Designing a minibinder for bacterial 30S ribosomal protein S9

The surface this binder covers on bacterial 30S ribosomal protein S9 is made mostly of strands and their adjoining loops, with hydrophobic side chains lying beside positively charged ones. The binder has 67 residues and three helices. Every structure and every effect on binding described here is predicted by computer rather than measured.

Target sequence: MVKGIKNLKYYQAIGRRKEAVARVRLYLVGSNKTASIKNPMTGSSLKISQGEIYVNGKLISQLFPRQIDKARYLVPLKITNNEDRFAISILVQGGGKNGQLEAIIHGLARAIEKVDHDQYRPTLKKHGLLTRDPRVRERRKVGMGGKARRKKQSPKR

Starting binder: DSPPELIAMMFNAMDAFEEQQDGGGDDDDDDAAFRARMMAYLRERARRSPRFRRAFRYYLRQFRRQQ

The two are predicted to dock like this:
Amino acid sequence: MVKGIKNLKYYQAIGRRKEAVARVRLYLVGSNKTASIKNPMTGSSLKISQGEIYVNGKLISQLFPRQIDKARYLVPLKITNNEDRFAISILVQGGGKNGQLEAIIHGLARAIEKVDHDQYRPTLKKHGLLTRDPRVRERRKVGMGGKARRKKQSPKR
Amino acid sequence: DSPPELIAMMFNAMDAFEEQQDGGGDDDDDDAAFRARMMAYLRERARRSPRFRRAFRYYLRQFRRQQ
């Protein structure tokens, strides 16, 4: 589903990890190759070129300068061949630094899914990028087999 | 509401404001005017809704910490 503001068309999704929440917008830029947008947190105007990613009004490389972090946040774009297609604006709040990075990755994957669900969802899902919590549910009832033989007493308190 | 729910509420409100502006005359070339209209919109929502007011106050606290 594409949205539009002032003739700028974009795809939007929310990414989440723990207490971190990211709003990701992928702007389709026209002949100017840039998106002129307002940062709703400051009101400042920002020009974002195709292939650039801004987070809270700053280049994402300023917030996550380590190469290992860059490799992580580029994955959703690289595996779908969208690395140079959009001008990307992200708002992120809450949680810690790593949680924010993971929320951004999740939001990017969900936003790309909205660009073309049938084309992108299988690849994104295969890489586990569409789940908010990448760990599978690990709780099991006591005594479900295997080595769960503890005579255990939960603390009553 | 939990902190992530408060954040999501604020992002949704900002989205609604932006969509509302898309239907008007398009003379918003002033950054200060845009921010003033955004803040007025958010304050009015906070006045009408105690639940949203909590999200708005949480957002302002987080925004100042990020400065």
């Amino acid at each position: 589903m594409v949205k539009g503001i002032k003739n700028l068309k974009y795809y939007q999704a929310i990414g989440r990890r723990k207490e971190a929440v990211a709003r990701v917008r992928l702007y389709l830029v026209g002949s100017n190759k840039t998106a002129s947008i307002k940062n709703p947190m400051t009101g400042s105007s920002l020009k974002i070129s195709q292939g650039e990613i801004y987070v809270n009004g700053k280049l994402i490389s300023q917030l996550f300068p380590r190469q290992i972090d860059k490799a992580r946040y580029l994955v959703p774009l690289k595996i779908t061949n969208n690395e140079d297609r959009f001008a990307i604006s992200i708002l992120v709040q809450g949680g810690g630094k790593n949680g924010q990075l993971e929320a951004i990755i999740h939001g990017l994957a969900r936003a790309i899914e909205k660009v073309d669900h049938d084309q992108y969802r299988p690849t994104l899902k295969k890489h586990g990028l569409l789940t908010r919590d990448p760990r599978v549910r690990e709780r099991r009832k006591v005594g479900m087999g295997g080595k769960a033989r503890r005579k255990k007493q939960s603390p009553k308190r | 509401d939990s902190p992530p729910e408060l954040i999501a509420m604020m992002f949704n409100a900002m989205d609604a404001f932006e969509e509302q502006q898309d239907g008007g005359g398009d003379d918003d070339d002033d950054d200060a005017a845009f921010r003033a209209r955004m803040m007025a919109y958010l304050r009015e929502r906070a006045r009408r809704s105690p639940r949203f007011r909590r999200a708005f106050r949480y957002y302002l606290r987080q925004f100042r910490r990020q400065q």

Each design makes a substitution in the incumbent, the best binder so far, and is compared with it.

What does F63Y do in the binder's third helix? Predicted affinity is about unchanged. Tyr63 rests against the target's Met41 and Thr42 just as Phe63 does, so the hydroxyl seems to add little here. Binder Asp22 stops touching target Ile5, and the starting design remains the incumbent.

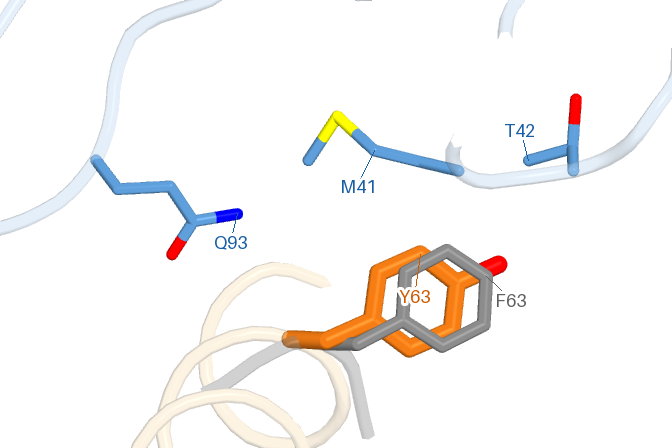
F63Y, with the old side chain gray, the new one orange, and target Met41, Thr42 and Gln93 blue. In every panel, a dashed line is a polar contact in that particular model; the discussion ignores those that don't recur across predictions.

How does E18D, in the first helix, fare? Predicted binding is far weaker. Glu18 forms salt bridges with target Arg23 and Arg25 and touches Ile5, whereas Asp18 keeps only the Arg25 bridge, probably because it is a carbon shorter. Binder Asp22 also loses its hydrogen bond to the backbone of target Lys6.

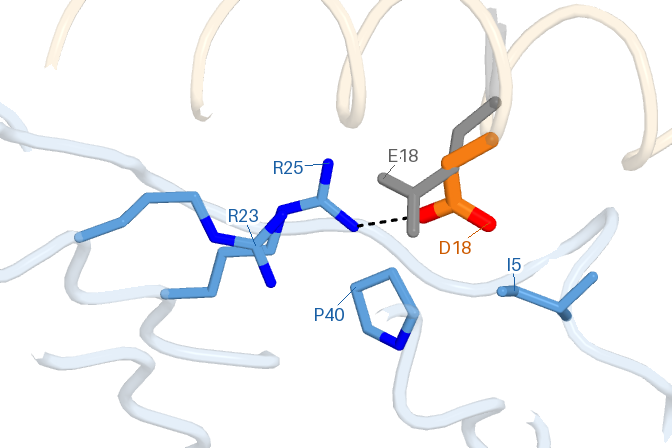
E18D beside target Ile5, Arg23, Arg25 and Pro40.

What about D15T, a turn earlier? This design comes out ahead in the prediction and becomes the incumbent. Asp15 hydrogen-bonds to target Gln12 and forms salt bridges with Arg23 and Arg25. Thr15 gives up the bridges but hydrogen-bonds to Gln12 and Arg23, while binder Glu19 gains a hydrogen bond to target Tyr10. The rearranged polar network may outweigh the lost charge pairing.

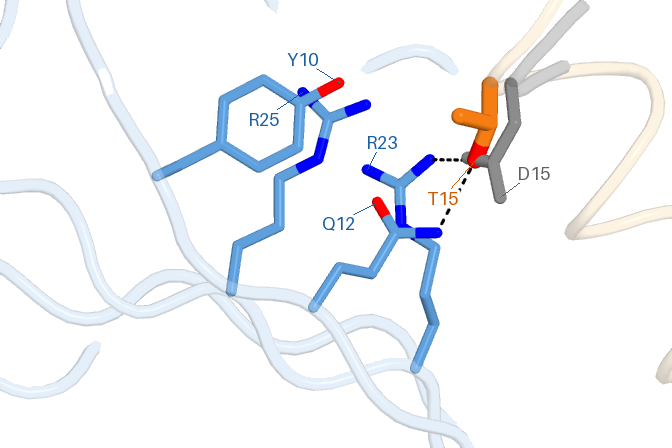
D15T beside target Tyr10, Gln12, Arg23 and Arg25.

With Thr15 carried forward, what does D31A do in the second helix? Predicted affinity falls sharply. Asp31 forms a salt bridge with target Lys38, lies against Gly43 and Ser44, and hydrogen-bonds to Ser45. Alanine's side chain can make neither polar interaction, and the binder cannot be reliably placed.

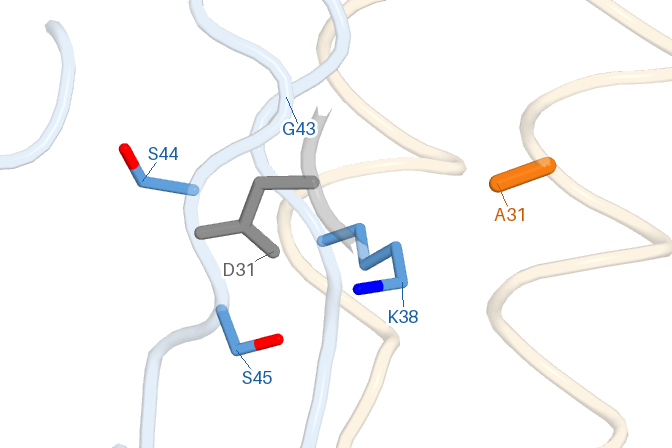
D31A laid onto the incumbent's pose, with target Lys38, Gly43, Ser44 and Ser45.

How does F63Y fare on this incumbent? Predicted affinity rises, and Tyr63 joins Thr15 in the new incumbent. In this background Phe63 has no consistent target contact, while Tyr63 settles against target Met41. Binder Phe34 also gains contact with target Pro40, and binder Arg35 a hydrogen bond to the Met41 backbone. The substitution's value appears to depend on the rest of the interface.

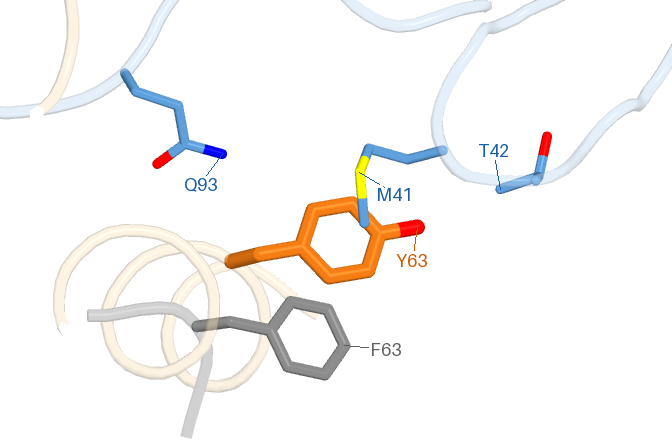
F63Y beside target Met41, Thr42 and Gln93.

What follows from D31S in the second helix? The design is a much poorer predicted binder, with no dependable bound arrangement. Serine is polar but lacks the charge that Asp31 pairs with target Lys38, which suggests that a hydroxyl is not enough.

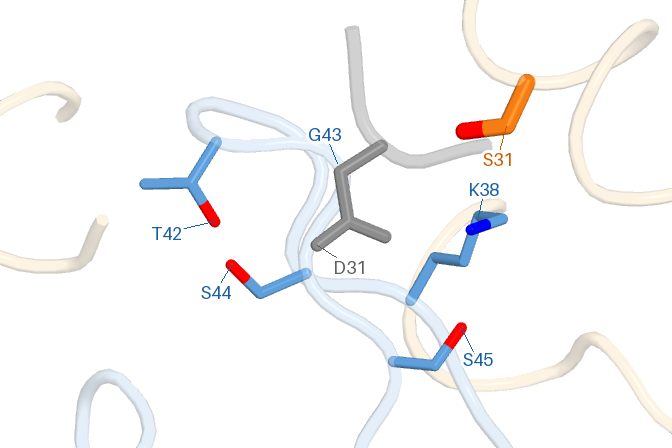
D31S overlaid on the incumbent's pose, with target Lys38, Thr42, Gly43, Ser44 and Ser45.

And D31A, now with Tyr63 present? It again comes out far behind in the prediction. The carboxylate facing target Lys38 is gone and the binder's placement is uncertain, as it is when alanine is tried alongside Phe63.

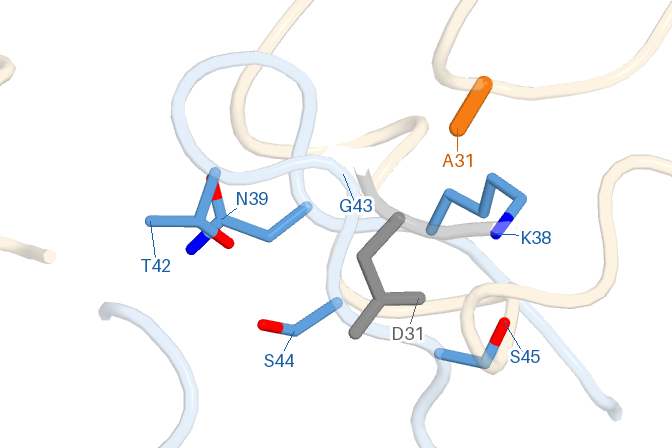
D31A laid onto the incumbent's pose, with target Lys38, Asn39, Thr42, Gly43, Ser44 and Ser45.

What is the effect of M14L in the first helix? Predicted affinity decreases. Met14 lies against target Pro40 and Met41, but Leu14 reaches only Pro40. Binder Pro3 also parts from target Glu19, and binder Arg35 loses its hydrogen bond to target Met41 and its contact with Thr42. Branched leucine may fit this loop less well than longer, flexible methionine.

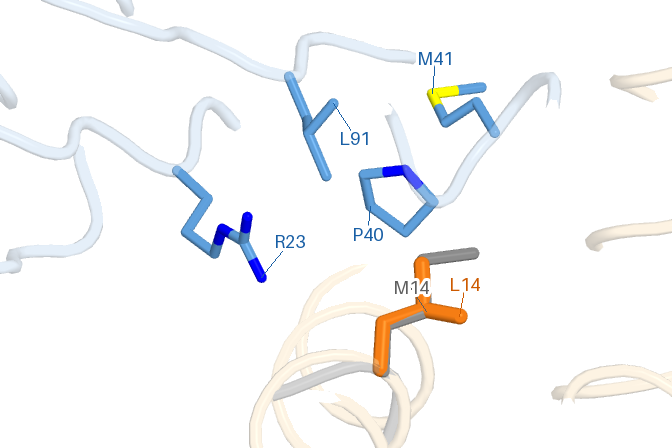
M14L beside target Arg23, Pro40, Met41 and Leu91.

How does D31I compare in the second helix? Predicted binding is much weaker, and no trustworthy complex emerges. Asp31 sits against target Gly43 and Ser44 while pairing with Lys38, and hydrophobic bulk apparently cannot stand in for its charge.

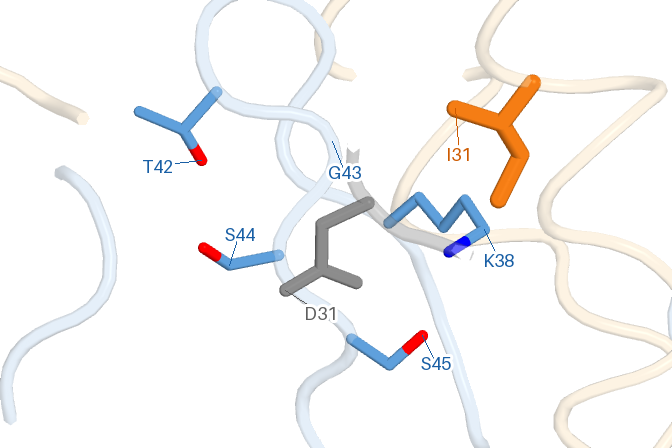
D31I overlaid on the incumbent's pose, with target Lys38, Thr42, Gly43, Ser44 and Ser45.

What about D31E at the same position? Predicted affinity holds about level, and the incumbent keeps Asp31. Glu31 still touches target Gly43 and Ser44 but lacks the Lys38 salt bridge, and binder Arg35 shifts its hydrogen bond from the backbone of target Met41 to that of Thr42. Negative charge in this area may therefore matter more than the particular bridge.

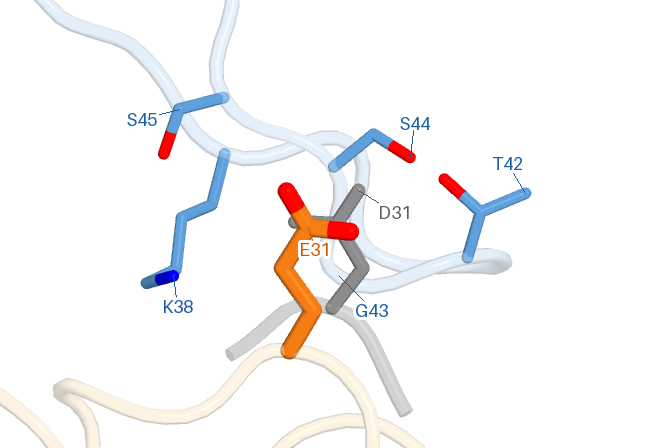
D31E beside target Lys38, Thr42, Gly43, Ser44 and Ser45.

What does R35M do, a turn further along? The design comes out behind in the prediction. Arg35 leans on target Met41 and Thr42 and hydrogen-bonds to the Met41 backbone. Met35 touches Thr42 and Gly43, but its side chain cannot donate that bond, a plausible reason for the decline.

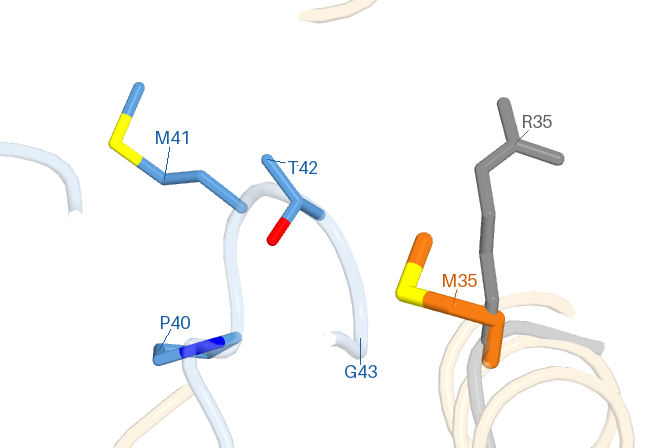
R35M beside target Pro40, Met41, Thr42 and Gly43.

How does the first helix take M14D? Predicted affinity falls steeply, leaving the binder without a reliable position. A short, charged side chain replaces the methionine that covers target Pro40 and Met41, and burying it against these nonpolar residues is probably costly.

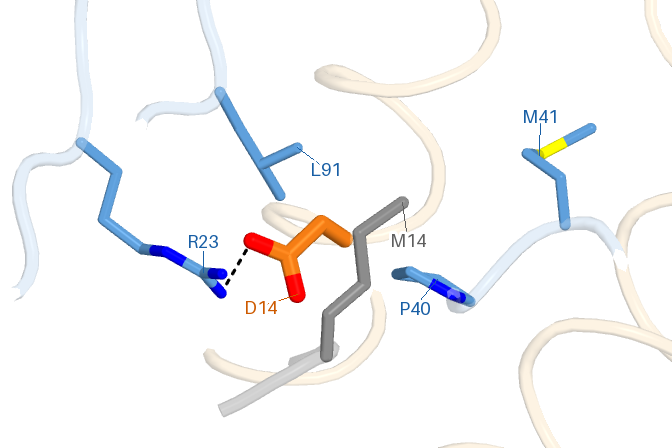
M14D beside target Arg23, Pro40, Met41 and Leu91.

What happens with D31T in the second helix? This is a far poorer predicted binder, and how it would sit is unclear. Threonine is close to aspartate in size but brings no negative charge to the area around target Lys38, again pointing to charge as the important property.

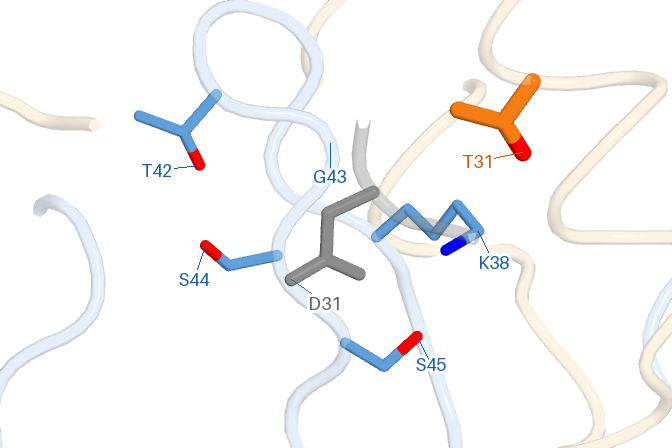
D31T laid onto the incumbent's pose, with target Lys38, Thr42, Gly43, Ser44 and Ser45.

Where does T15M, in the first helix, leave the design? Predicted binding is weaker. Thr15's hydrogen bonds to target Gln12 and Arg23 disappear, and Met15 only grazes Gln12 and Arg25. The bond from binder Glu19 to target Tyr10 goes too, as do the contacts of binder Phe11 with target Ile14 and binder Phe34 with target Pro40. This polar patch seems to prefer a small hydrogen-bonding partner.

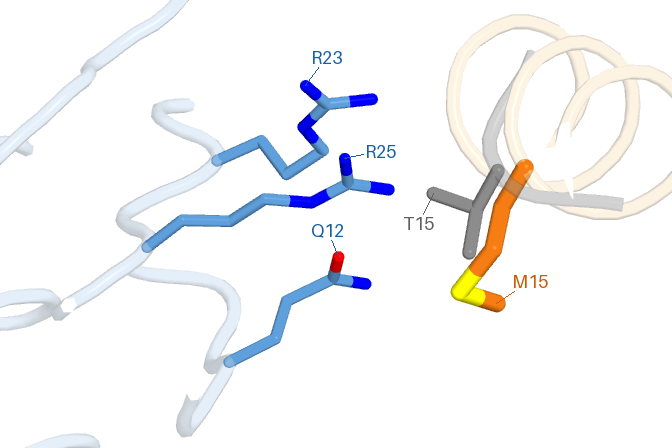
T15M beside target Gln12, Arg23 and Arg25.

What comes of F11Q in the same helix? Predicted affinity decreases greatly, and the complex cannot be modelled with confidence. Phe11 nestles against the target's strands at Ile14, Val21, Ala22, Arg23, Leu91, Val92 and Gln93. Polar glutamine is presumably a poor replacement for a broad ring on this largely hydrophobic surface.

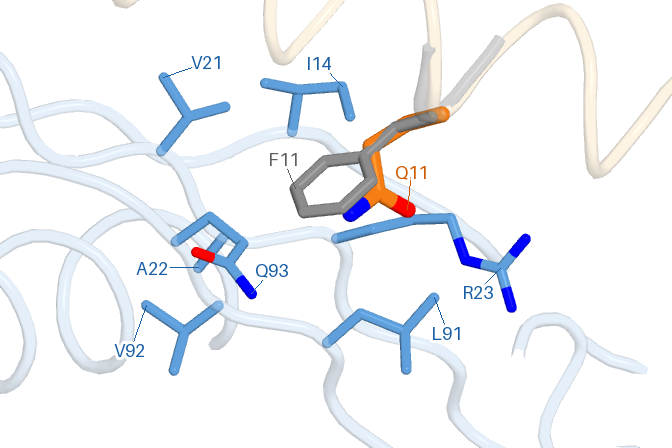
F11Q overlaid on the incumbent's pose, with target Ile14, Val21, Ala22, Arg23, Leu91, Val92 and Gln93.

And E18M, two turns along? It comes out far behind in the prediction, with no settled placement. Glu18 pairs with target Arg23 and Arg25 and touches Pro40. Methionine offers length without charge, and aspartate charge without length, so the position appears to need both.

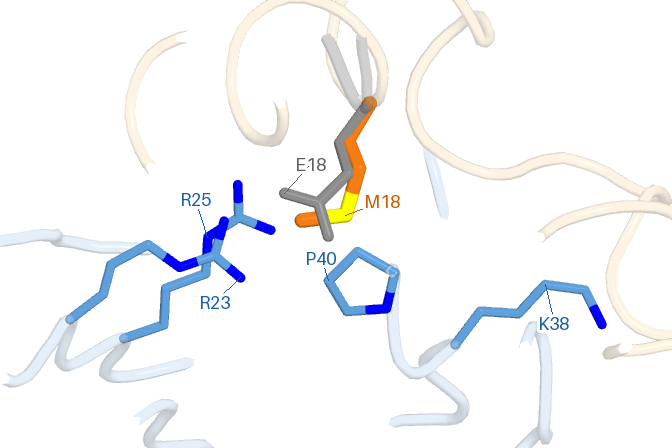
E18M laid onto the incumbent's pose, with target Arg23, Arg25, Lys38 and Pro40.

What does I7N do earlier in the first helix? Predicted binding is far weaker, and the binder's position becomes doubtful. Ile7 fits against target Val21 and Gln93, which binder Phe11 also touches. Polar asparagine likely disrupts this shared hydrophobic patch.

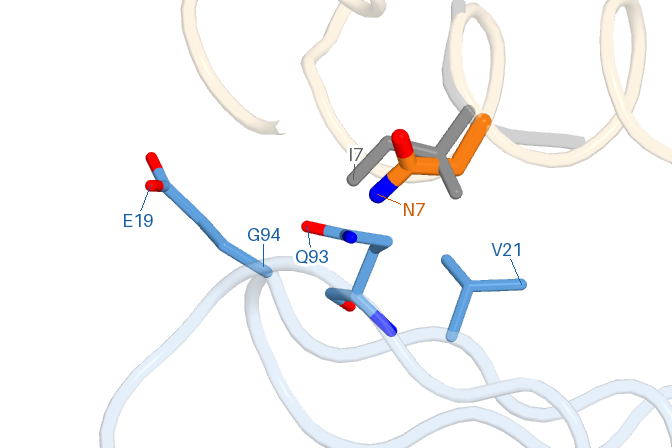
I7N overlaid on the incumbent's pose, with target Glu19, Val21, Gln93 and Gly94.

How does P3N fare at the start of that helix? Predicted affinity falls a long way. Pro3 rests on Glu19 in a target loop, whereas Asn3 makes no lasting contact, and binder Phe34 parts from target Pro40. These small losses do not readily explain so large a drop, though proline's rigidity may help shape the start of the helix.

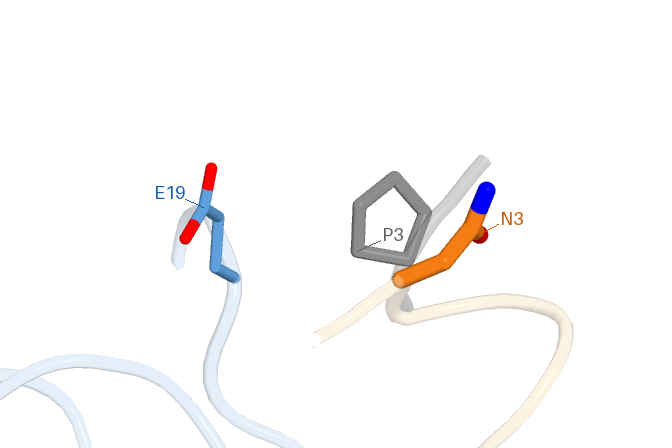
P3N beside target Glu19.

The best design overall is D15T/F63Y, a far better predicted binder than the start, with a confidently modelled interface.

Its sequence: DSPPELIAMMFNAMTAFEEQQDGGGDDDDDDAAFRARMMAYLRERARRSPRFRRAFRYYLRQYRRQQ

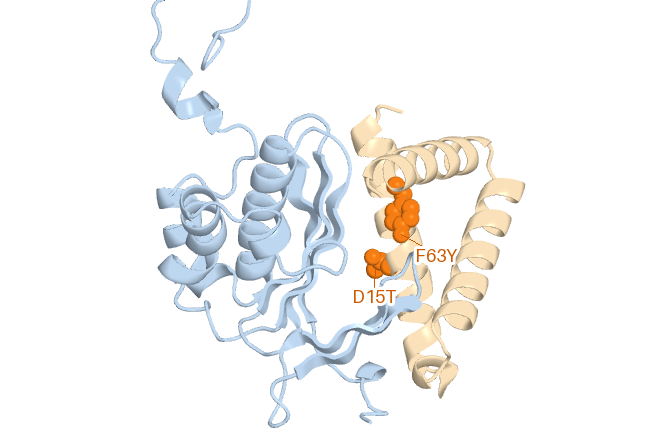
The whole final complex, with the target pale blue, the binder pale orange and the D15T/F63Y side chains as orange spheres.

What does this target want from a binder? Along the binder's first helix, the predictions favor hydrophobic Ile7 and aromatic Phe11 against the target strands around Val21 and Gln93, flexible Met14 against target Pro40 and Met41, and proline at position 3. On the polar side of that helix, they favor small, hydrogen-bonding Thr15 by target Gln12 and Arg23, and Glu18, with the charge and reach to engage target Arg23 and Arg25.

In the other helices they favor aspartate or glutamate at binder position 31, near target Lys38, and an arginine at position 35 that can hydrogen-bond to the target loop's backbone. Binder Tyr63 against target Met41 raises predicted affinity once Thr15 is present.

The predictions argue against uncharged residues at binder position 31, a shorter or neutral side chain at 18, polar replacements at 3, 7 and 11, leucine and especially aspartate at 14, and methionine in place of the hydrogen-bonding side chains at 15 and 35.